# Design review: a minibinder for a Kroppenstedtia SMI1/KNR4 family protein

The target was an SMI1/KNR4 family protein from Kroppenstedtia.

Target sequence: MNKINWKYDEGLVGEKAVKKTEELLNTRLPEDFKKIATENDCGVPHPGRYSFNDGVMVFGQLFSIDPKRDNNIVEVTRIGRSEHGMSDNIVAFADDPAGNFLCFDYSQLNNGYPAIIFWDHEIEGGDPETICSTFTELLNMFHEDVDEKK

Starting binder sequence: MTEFERALQRFMEKHGLKPNYSFYRHMALFVNAGDKEMADEFVRYAFDRKPKFRPHEDDALELLKEFMQ

Modelled complex:
């Protein structure tokens, strides 16, 4: 795994808050995600670029795993489901700079881990795109800009 | 709300651009922290991905430069 510096995080999130998030979602979050998210809540990764579909994508910010914090996973997922046609099998855990969502897709499990998908909530009827099989795989895709002059 | 956030809001309204709360949050964070690299990267990415935003990318970068001296 590339070394990721999670910037601008809100600090540690306790186990009780995480269990409440899972209870409100009626879903267990992936263990690899919970490890990172509880230590780096609301964090912005650096490096946070990744290659997908012959383009370079930019990771935005983790949503909060604490249901008492603003912009948390529970609230964002509920809004996605109620207002943007997001399936009940999908949990939004982060955004990109354009306001699109990165989500877990529980209809696509790999050894019990949900796939990572890209969801443009502003495109009605658009199909989500599967990025990779696990959260850890996504983090391993992160890279620096390869332009060595800059 | 900071001076930059107000300026960004006016910019979006002037050009009829759809409200994007996540983008405002990100940009306020980076500008307040003086993180020029992240601010620049997010503007370029966000404005390049949406056709309605794309014509205004250069103006958005110029606005950013006014606040990140």
């Amino acid at each position: 795994m590339n070394k990721i510096n999670w910037k601008y995080d809100e600090g540690l999130v306790g186990e009780k808050a995480v269990k409440k998030t899972e209870e409100l979602l009626n879903t267990r979050l992936p263990e690899d995600f919970k490890k990172i998210a509880t230590e780096n809540d609301c964090g912005v990764p650096h490096p946070g670029r990744y290659s997908f579909n012959d383009g370079v994508m930019v990771f935005g910010q983790l949503f909060s795993i604490d249901p008492k914090r603003d912009n948390n996973i529970v609230e964002v997922t509920r809004i996605g489901r109620s207002e943007h046609g997001m399936s009940d099998n999908i949990v939004a855990f982060a955004d990109d700079p354009a306001g699109n969502f990165l989500c877990f897709d529980y209809s696509q499990l790999n050894n019990g881990y949900p796939a990572i998908i890209f969801w443009d909530h502003e495109i009605e009827g658009g199909d989500p795109e599967t990025i990779c099989s696990t959260f850890t795989e996504l983090l391993n895709m992160f890279h620096e800009d390869v332009d060595e002059k800059k | 709300m900071t001076e930059f956030e107000r300026a960004l809001q006016r910019f979006m309204e002037k050009h009829g651009l759809k409200p994007n709360y996540s983008f405002y949050r990100h940009m306020a964070l980076f500008v307040n922290a003086g993180d020029k690299e992240m601010a620049d990267e997010f503007v370029r990415y966000a404005f390049d991905r949406k056709p309605k935003f794309r014509p205004h990318e250069d103006d958005a970068l110029e606005l950013l430069k006014e606040f990140m001296q």

All structures and all shifts in binding described here came from computation, not experiment.

## 1. R25->E + A33->L

Computed binding fell sharply with R25->E + A33->L, and the starting design remained the incumbent. Both positions lay in binder helix 2, where R25 had rested against target N71 and A33 against target Y8. The mutant could not be placed reliably, so its contacts were unknown. Reversing the charge or crowding target Y8 with a larger side chain could each have been responsible.

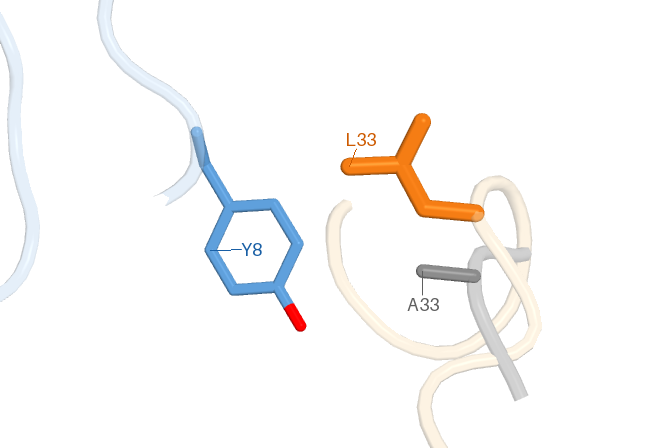
A33->L beside target Y8, with the old side chain in gray, the new one in orange and the target in blue. Here and below, any dashes link polar atoms that lie close in one sampled model; the text goes by what most predictions agree on, which may be fewer bonds.

## 2. F23->E + Y45->M

The predicted effect of F23->E + Y45->M was negative, and neither change was kept. Position 23 in helix 2 only grazed the target before and after. In helix 3, methionine preserved the packing of Y45 against target M57, V58 and P97, but lost both packing and a hydrogen bond with target D96. That loss was a plausible cause, although replacing F23 with a charge might also have unsettled the binder's fold.

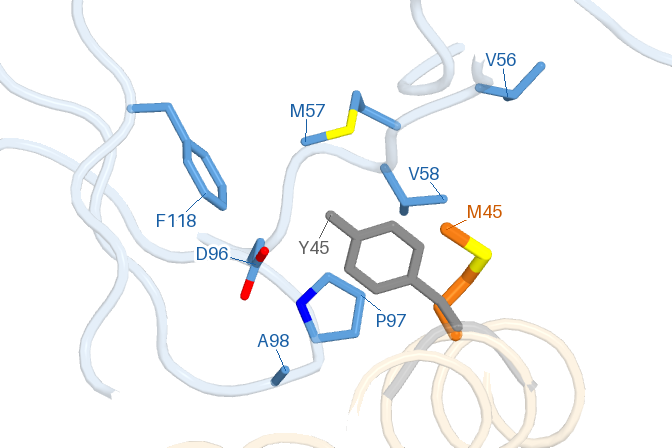
Y45->M among target residues including M57, V58, D96 and P97.

## 3. R25->E + K50->F

With R25->E + K50->F, computed binding went down and the incumbent stood. The binder's loop residue K50 had formed a salt bridge with target E122 and a hydrogen bond to the backbone of target A98, neither of which a phenylalanine side chain can supply. No dependable model of the complex emerged. The recurrence of R25->E cast suspicion on an acid there without isolating its effect.

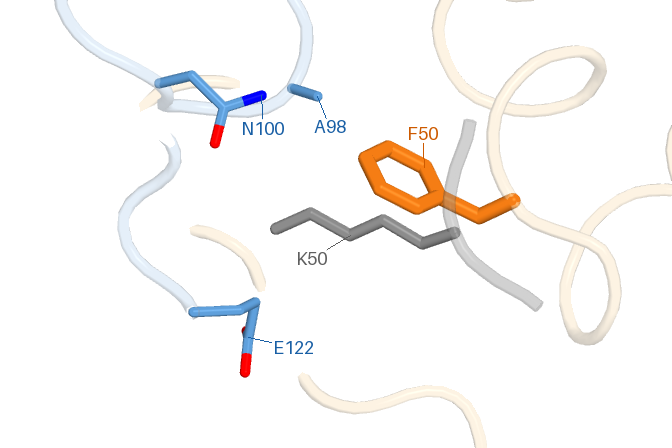
K50->F with target A98, N100 and E122.

## 4. E41->Y + F42->W

The helix 3 pair E41->Y + F42->W had a strongly negative predicted effect and was dropped. Binder E41 had paired with the charge of target R49, while F42 had lain against target V58, G60 and P97. The mutant's position on the target was uncertain. Tyrosine could not preserve the salt bridge, and tryptophan may have been too large for a site so near the target backbone.

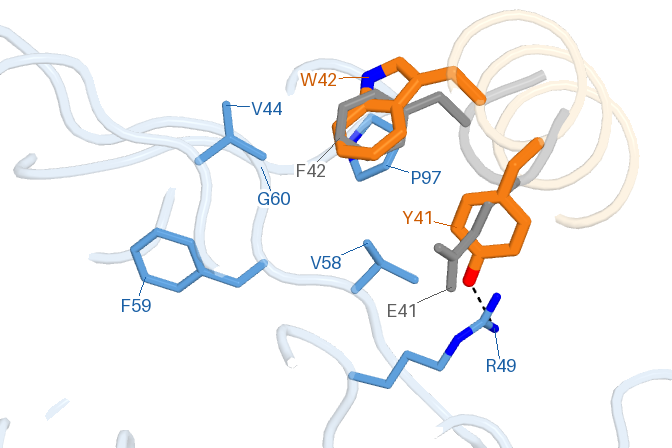
E41->Y + F42->W near target R49, V58, G60 and P97.

## 5. F30->E + F42->Y

F30->E + F42->Y sent computed binding far down, leaving the incumbent in place. In helix 2, F30 had covered target Y8 and V44, a largely nonpolar patch where burying a carboxylate would probably be costly. Tyrosine at binder position 42 also added a hydroxyl that needed room and a partner. Without a trustworthy bound structure, neither explanation could be checked.

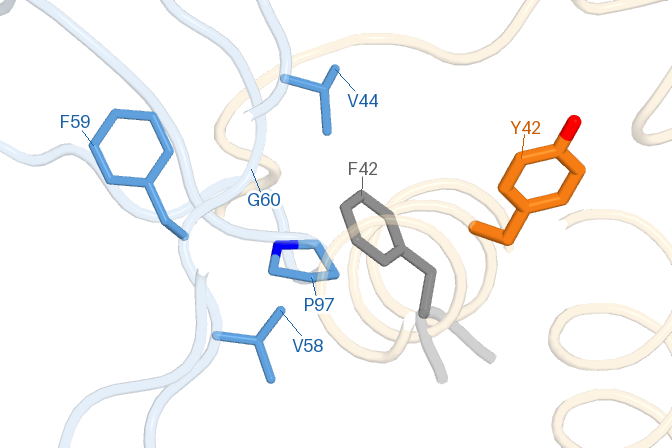
F42->Y laid onto the earlier design's pose, near target V44, V58, G60 and P97.

## 6. M38->F + Y45->H

Computed binding held about level after M38->F + Y45->H, and the mutant was not adopted. In helix 3, M38 had only skimmed the target, whereas F38 packed against target K7, Y8, V44 and H46. The smaller H45 kept target V58 and P97 but gave up M57 and D96. Elsewhere, binder R25 gained polar contacts with target Q61 and D95, and K50 lost its backbone hydrogen bond. The gains may have offset the losses.

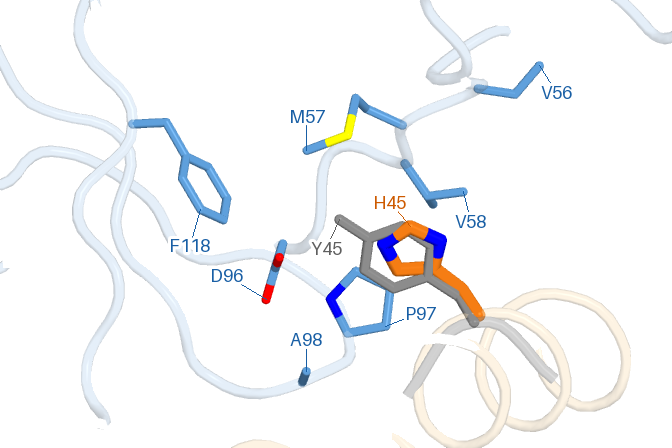
Y45->H with target M57, V58, D96, P97 and their neighbors.

## 7. D35->Q + R49->W

D35->Q + R49->W lowered computed binding and was set aside. Binder R49 in helix 3 had leaned on target M57; tryptophan extended that packing to target A98, N100, F118 and D120, with hydrogen bonds to N100 and D120. However, the binder's loop residue D35 had made a salt bridge to target K7 and a hydrogen bond to Y8, while neutral Q35 merely brushed Y8. The loop's losses may have outweighed the wider footprint.

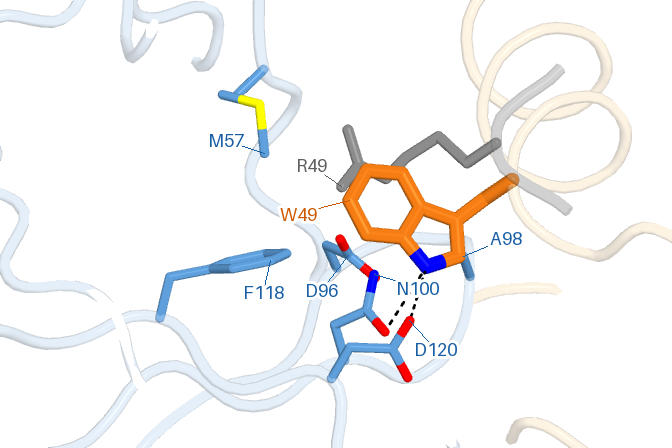
Binder R49->W amid target M57, A98, N100, F118 and D120.

## 8. M38->Q + A46->V

M38->Q + A46->V raised computed binding greatly, and this mutant became the incumbent. Both changes were in helix 3. Glutamine replaced the glancing contacts of M38 with a hydrogen bond to target K7. Valine met target P97 and A98 just as alanine had, but its branched side chain probably fitted that nonpolar loop more snugly.

Binder H26 also gained packing against target P97, binder R49 traded target M57 for a hydrogen bond to the V56 backbone, and binder K50 lost its bond to target A98. The credit could not be divided between the two changes.

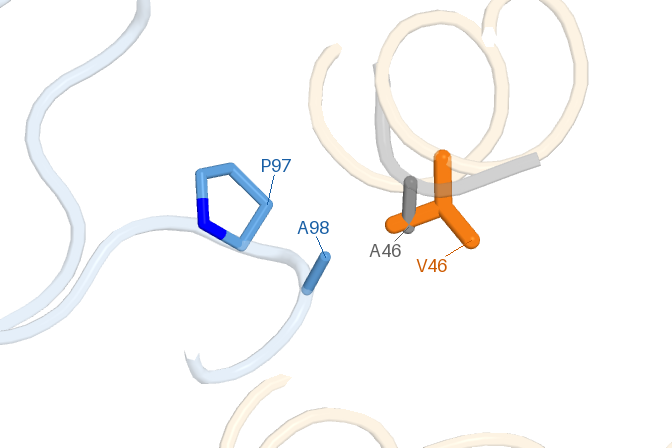
A46->V against target P97 and A98.

## 9. L29->Y + F30->L

Against the new incumbent, the predicted effect of L29->Y + F30->L in helix 2 was strongly negative, so both were discarded. Y29 reached beyond target Y8 to K7 and H46, but L30 lost the hold that phenylalanine had on target Y8 and V44. The binder shifted: its N20 picked up target D95, D96 and P97, while its H26 lost a hydrogen bond to D95. The F30 ring may have helped to seat the helix.

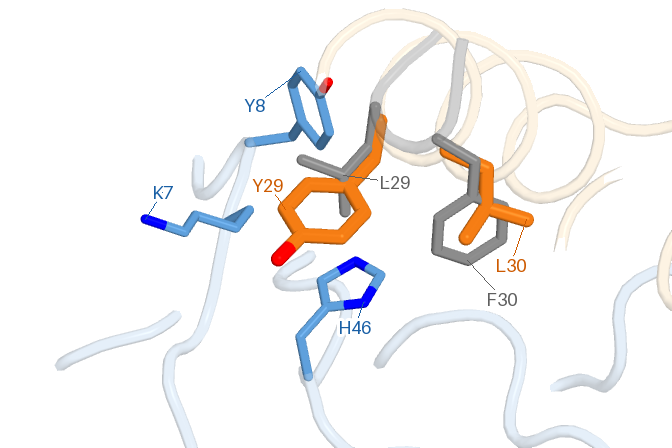
L29->Y + F30->L near target K7, Y8 and H46, with the old binder laid onto the new pose.

## 10. R25->Y + Q38->K

R25->Y + Q38->K made little difference to computed binding, and the incumbent was retained. R25 had engaged target Q61 and N71, but tyrosine found no lasting partner. K38 exchanged the hydrogen bond to target K7 for one to the P45 backbone, and lay along target V44 and H46. Binder H26 lost contacts as N20, S22 and E37 gained others. Apparently neither R25 nor Q38 was indispensable when other contacts could compensate.

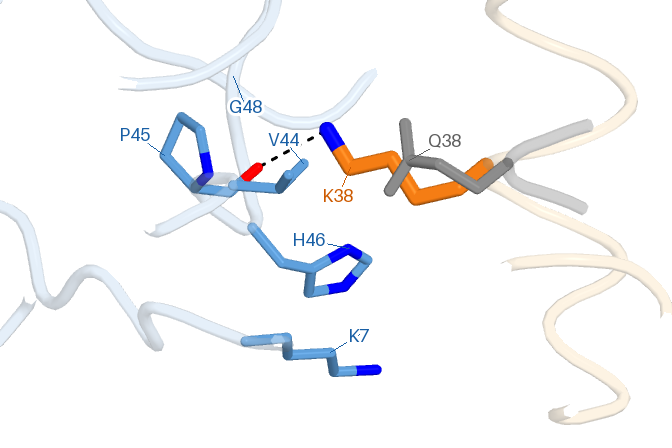
Q38->K with target K7, V44, P45 and H46.

## 11. H26->N + Y45->W

Computed binding dropped steeply for H26->N + Y45->W, which was not carried forward. H26 in helix 2 had bonded to target D95 and packed against P97; asparagine made only faint contacts. W45 kept the packing of tyrosine and added target A98, but hydrogen-bonded to the target V56 backbone instead of D96. The binder moved, and its Q38 let go of target K7. More aromatic surface seemingly could not replace well-placed polar bonds.

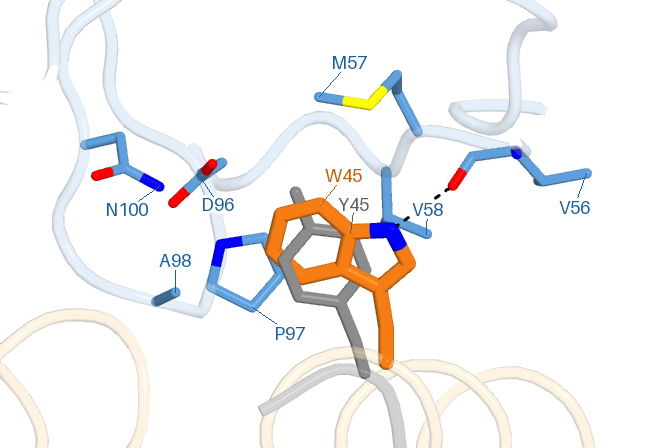
Y45->W alongside target V56, M57, V58, D96, P97 and A98.

## 12. F42->L + K50->L

A large negative predicted effect followed F42->L + K50->L, and the incumbent stayed. No reliable bound arrangement was found. Since binder K50 had been only in marginal contact with target E122, position 42 was the likelier cause: branched leucine may have fitted target V58, G60 and P97 less well than a flat ring. The loss of lysine's charge could still have contributed.

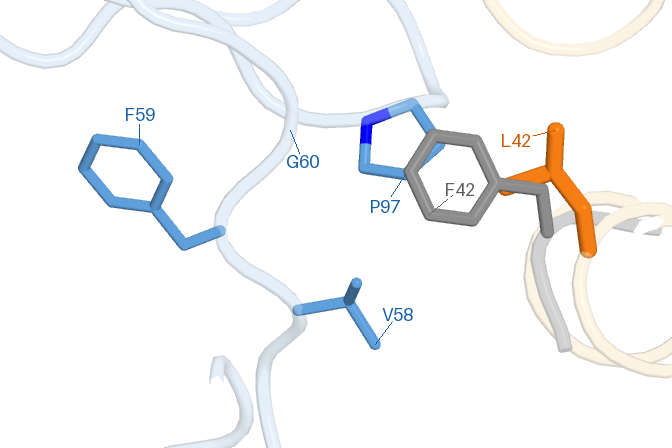
F42->L facing target V58, F59, G60 and P97.

## 13. R25->L + V46->A

R25->L + V46->A brought computed binding far down and was rejected. L25 lost the arginine's contacts with target Q61 and N71. Restoring alanine at 46 kept target P97 but not A98, and binder H26 also slipped off P97. Because mutant 10 had tolerated losing R25, this pointed toward valine as an important part of the gain in mutant 8, though it was never tested alone.

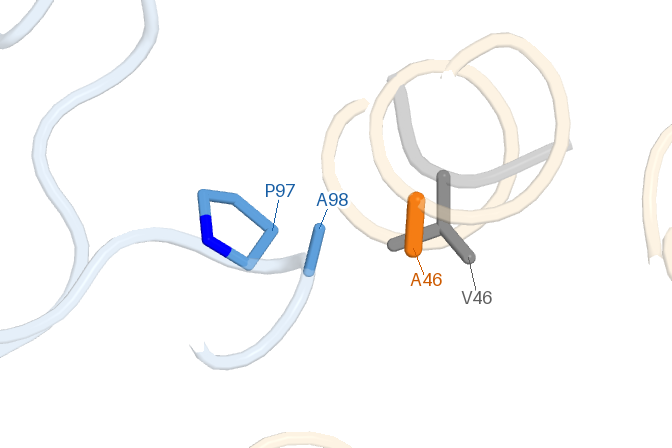
V46->A next to target P97 and A98.

## 14. F23->Y + Y45->F

For F23->Y + Y45->F, the predicted effect was heavily negative, and the incumbent was unchanged. The complex was too uncertain for contacts to be read. F23 had hardly reached target P97, whereas Y45->F removed the hydroxyl available to bond with target D96. That suggested a valuable hydrogen bond, although mutant 6 had lost it without net cost while gaining contacts elsewhere.

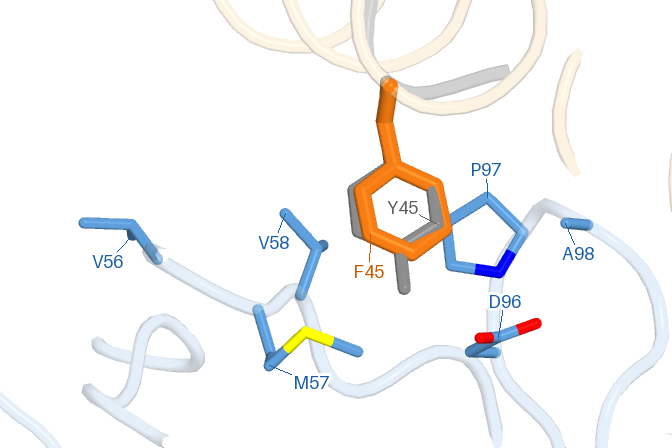
Y45->F with target M57, V58, D96 and P97 among the residues drawn.

## 15. R25->T + Y45->K

Computed binding went down markedly with R25->T + Y45->K, so neither was kept. This mutant also lacked a credible placement. Lysine might in principle have paired with target D96, but it offered no ring to spread across target M57, V58 and P97. Threonine was probably too short to reproduce the reach of binder R25 toward target Q61 and N71.

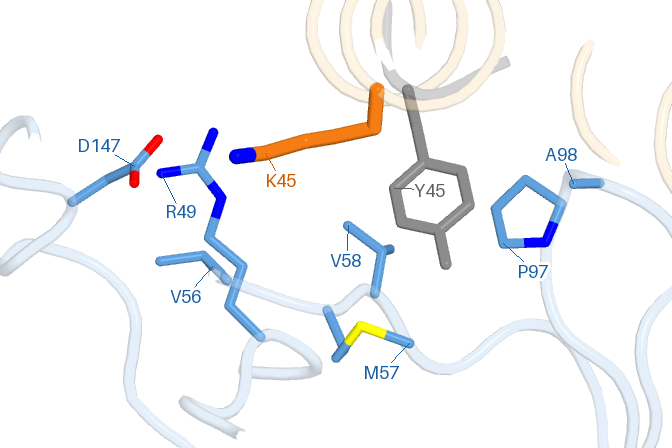
Y45->K near target R49, M57, V58, P97 and D147.

## 16. E41->D + R49->K

E41->D + R49->K had a negative predicted effect and did not displace the incumbent. D41 maintained the salt bridge to target R49 but no longer packed against target V58. At the binder's own position 49, lysine lost the hydrogen bond to the target V56 backbone. Binder R25 and H26 shed packing too. With both charges conserved, side-chain length and shape appeared to matter.

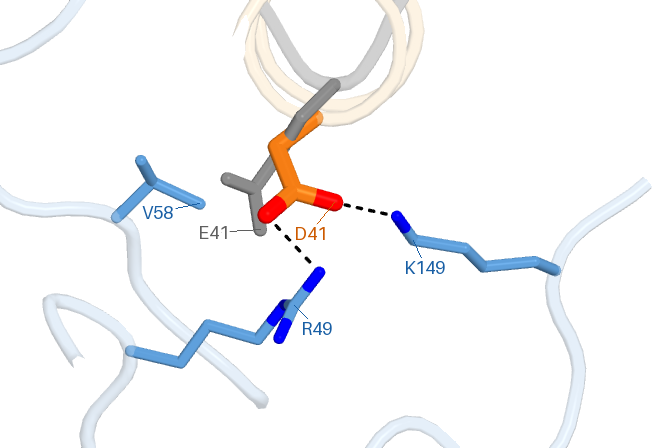
E41->D with target R49, V58 and K149.

## 17. L29->Y + Q38->F

Computed binding was much lower with L29->Y + Q38->F, and the pair was dropped. Y29 stayed on target Y8, while F38 swapped a hydrogen bond to target K7 for packing on K7, Y8, V44 and H46. Meanwhile binder F30, D35 and H26 lost packing against target V44, Y8 and P97, respectively. As F38 had been tolerated in mutant 6, Y29 or crowding between the added rings was the more plausible problem.

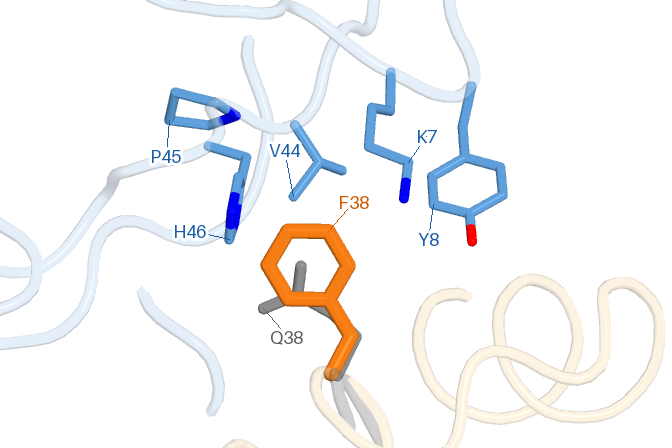
Q38->F beside target K7, Y8, V44, P45 and H46.

## 18. S22->A + F42->H

The predicted effect of S22->A + F42->H was positive, making this mutant the incumbent. Position 22 in helix 2 remained only lightly in touch with target D95 and its surroundings. H42 kept a flat ring against target P97 but gave up V58 and G60. Binder R25 left target N71 and gained a salt bridge to D95, while binder Q38 lost its bond to target K7. The salt bridge may have helped, but the contacts at the changed positions did not explain the gain.

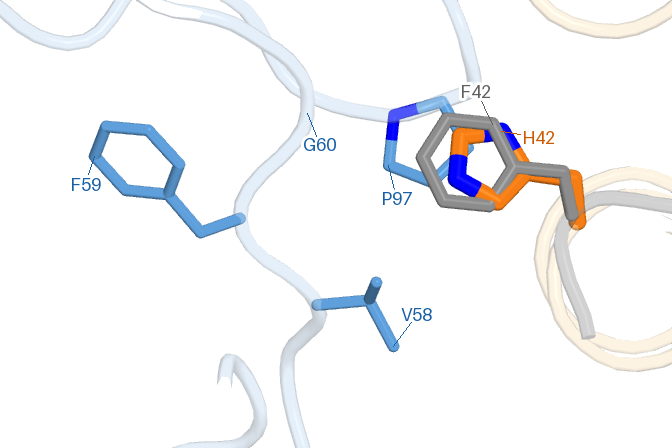
F42->H opposite target V58, F59, G60 and P97.

## The best design and what the target wants

Mutant 18 was the best overall. It carried S22->A + M38->Q + F42->H + A46->V, with a confidently modelled interface and computed binding far above that of the starting design.

Final binder sequence: MTEFERALQRFMEKHGLKPNYAFYRHMALFVNAGDKEQADEHVRYVFDRKPKFRPHEDDALELLKEFMQ

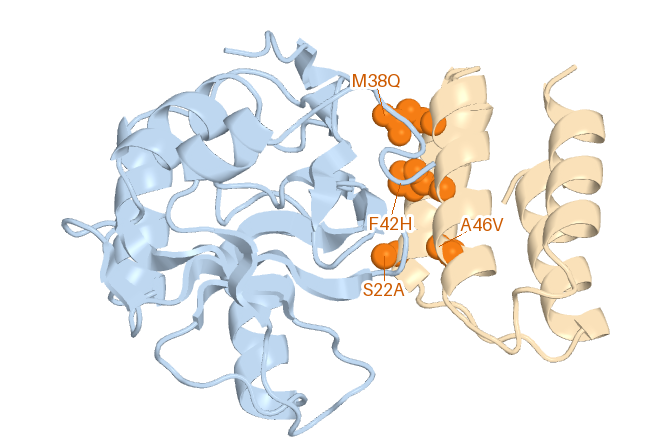
The whole final complex, with the target in pale blue, the binder in pale orange and side chains that differ from the start as orange spheres.

The predictions favored a close fit around the target stretch from D95 to A98. On the binder, that meant a compact, branched valine at 46 against target P97 and A98, a tyrosine at 45 combining broad packing with a hydrogen bond to target D96, and a modest ring at 42, histidine or phenylalanine. Binder H26 and R25 supplied polar partners for target D95.

Around target K7, Y8 and V44, the predictions favored keeping binder F30 aromatic, L29 and A33 nonpolar and no larger, and D35 acidic. A full-length glutamate at binder position 41 reached both target R49 and V58. Binder K50 paired with target E122, and N20 hydrogen-bonded to target H121. Position 38 appeared more permissive.

Computed binding went down in mutants with an acid at binder position 25 or 30, tyrosine at 29, leucine or a larger ring at 42, and every replacement for Y45 tried except histidine. Since all changes came in pairs, these remained inferences. Overall, the predictions favored small adjustments of fit and argued against adding bulk at the expense of established hydrogen bonds and salt bridges.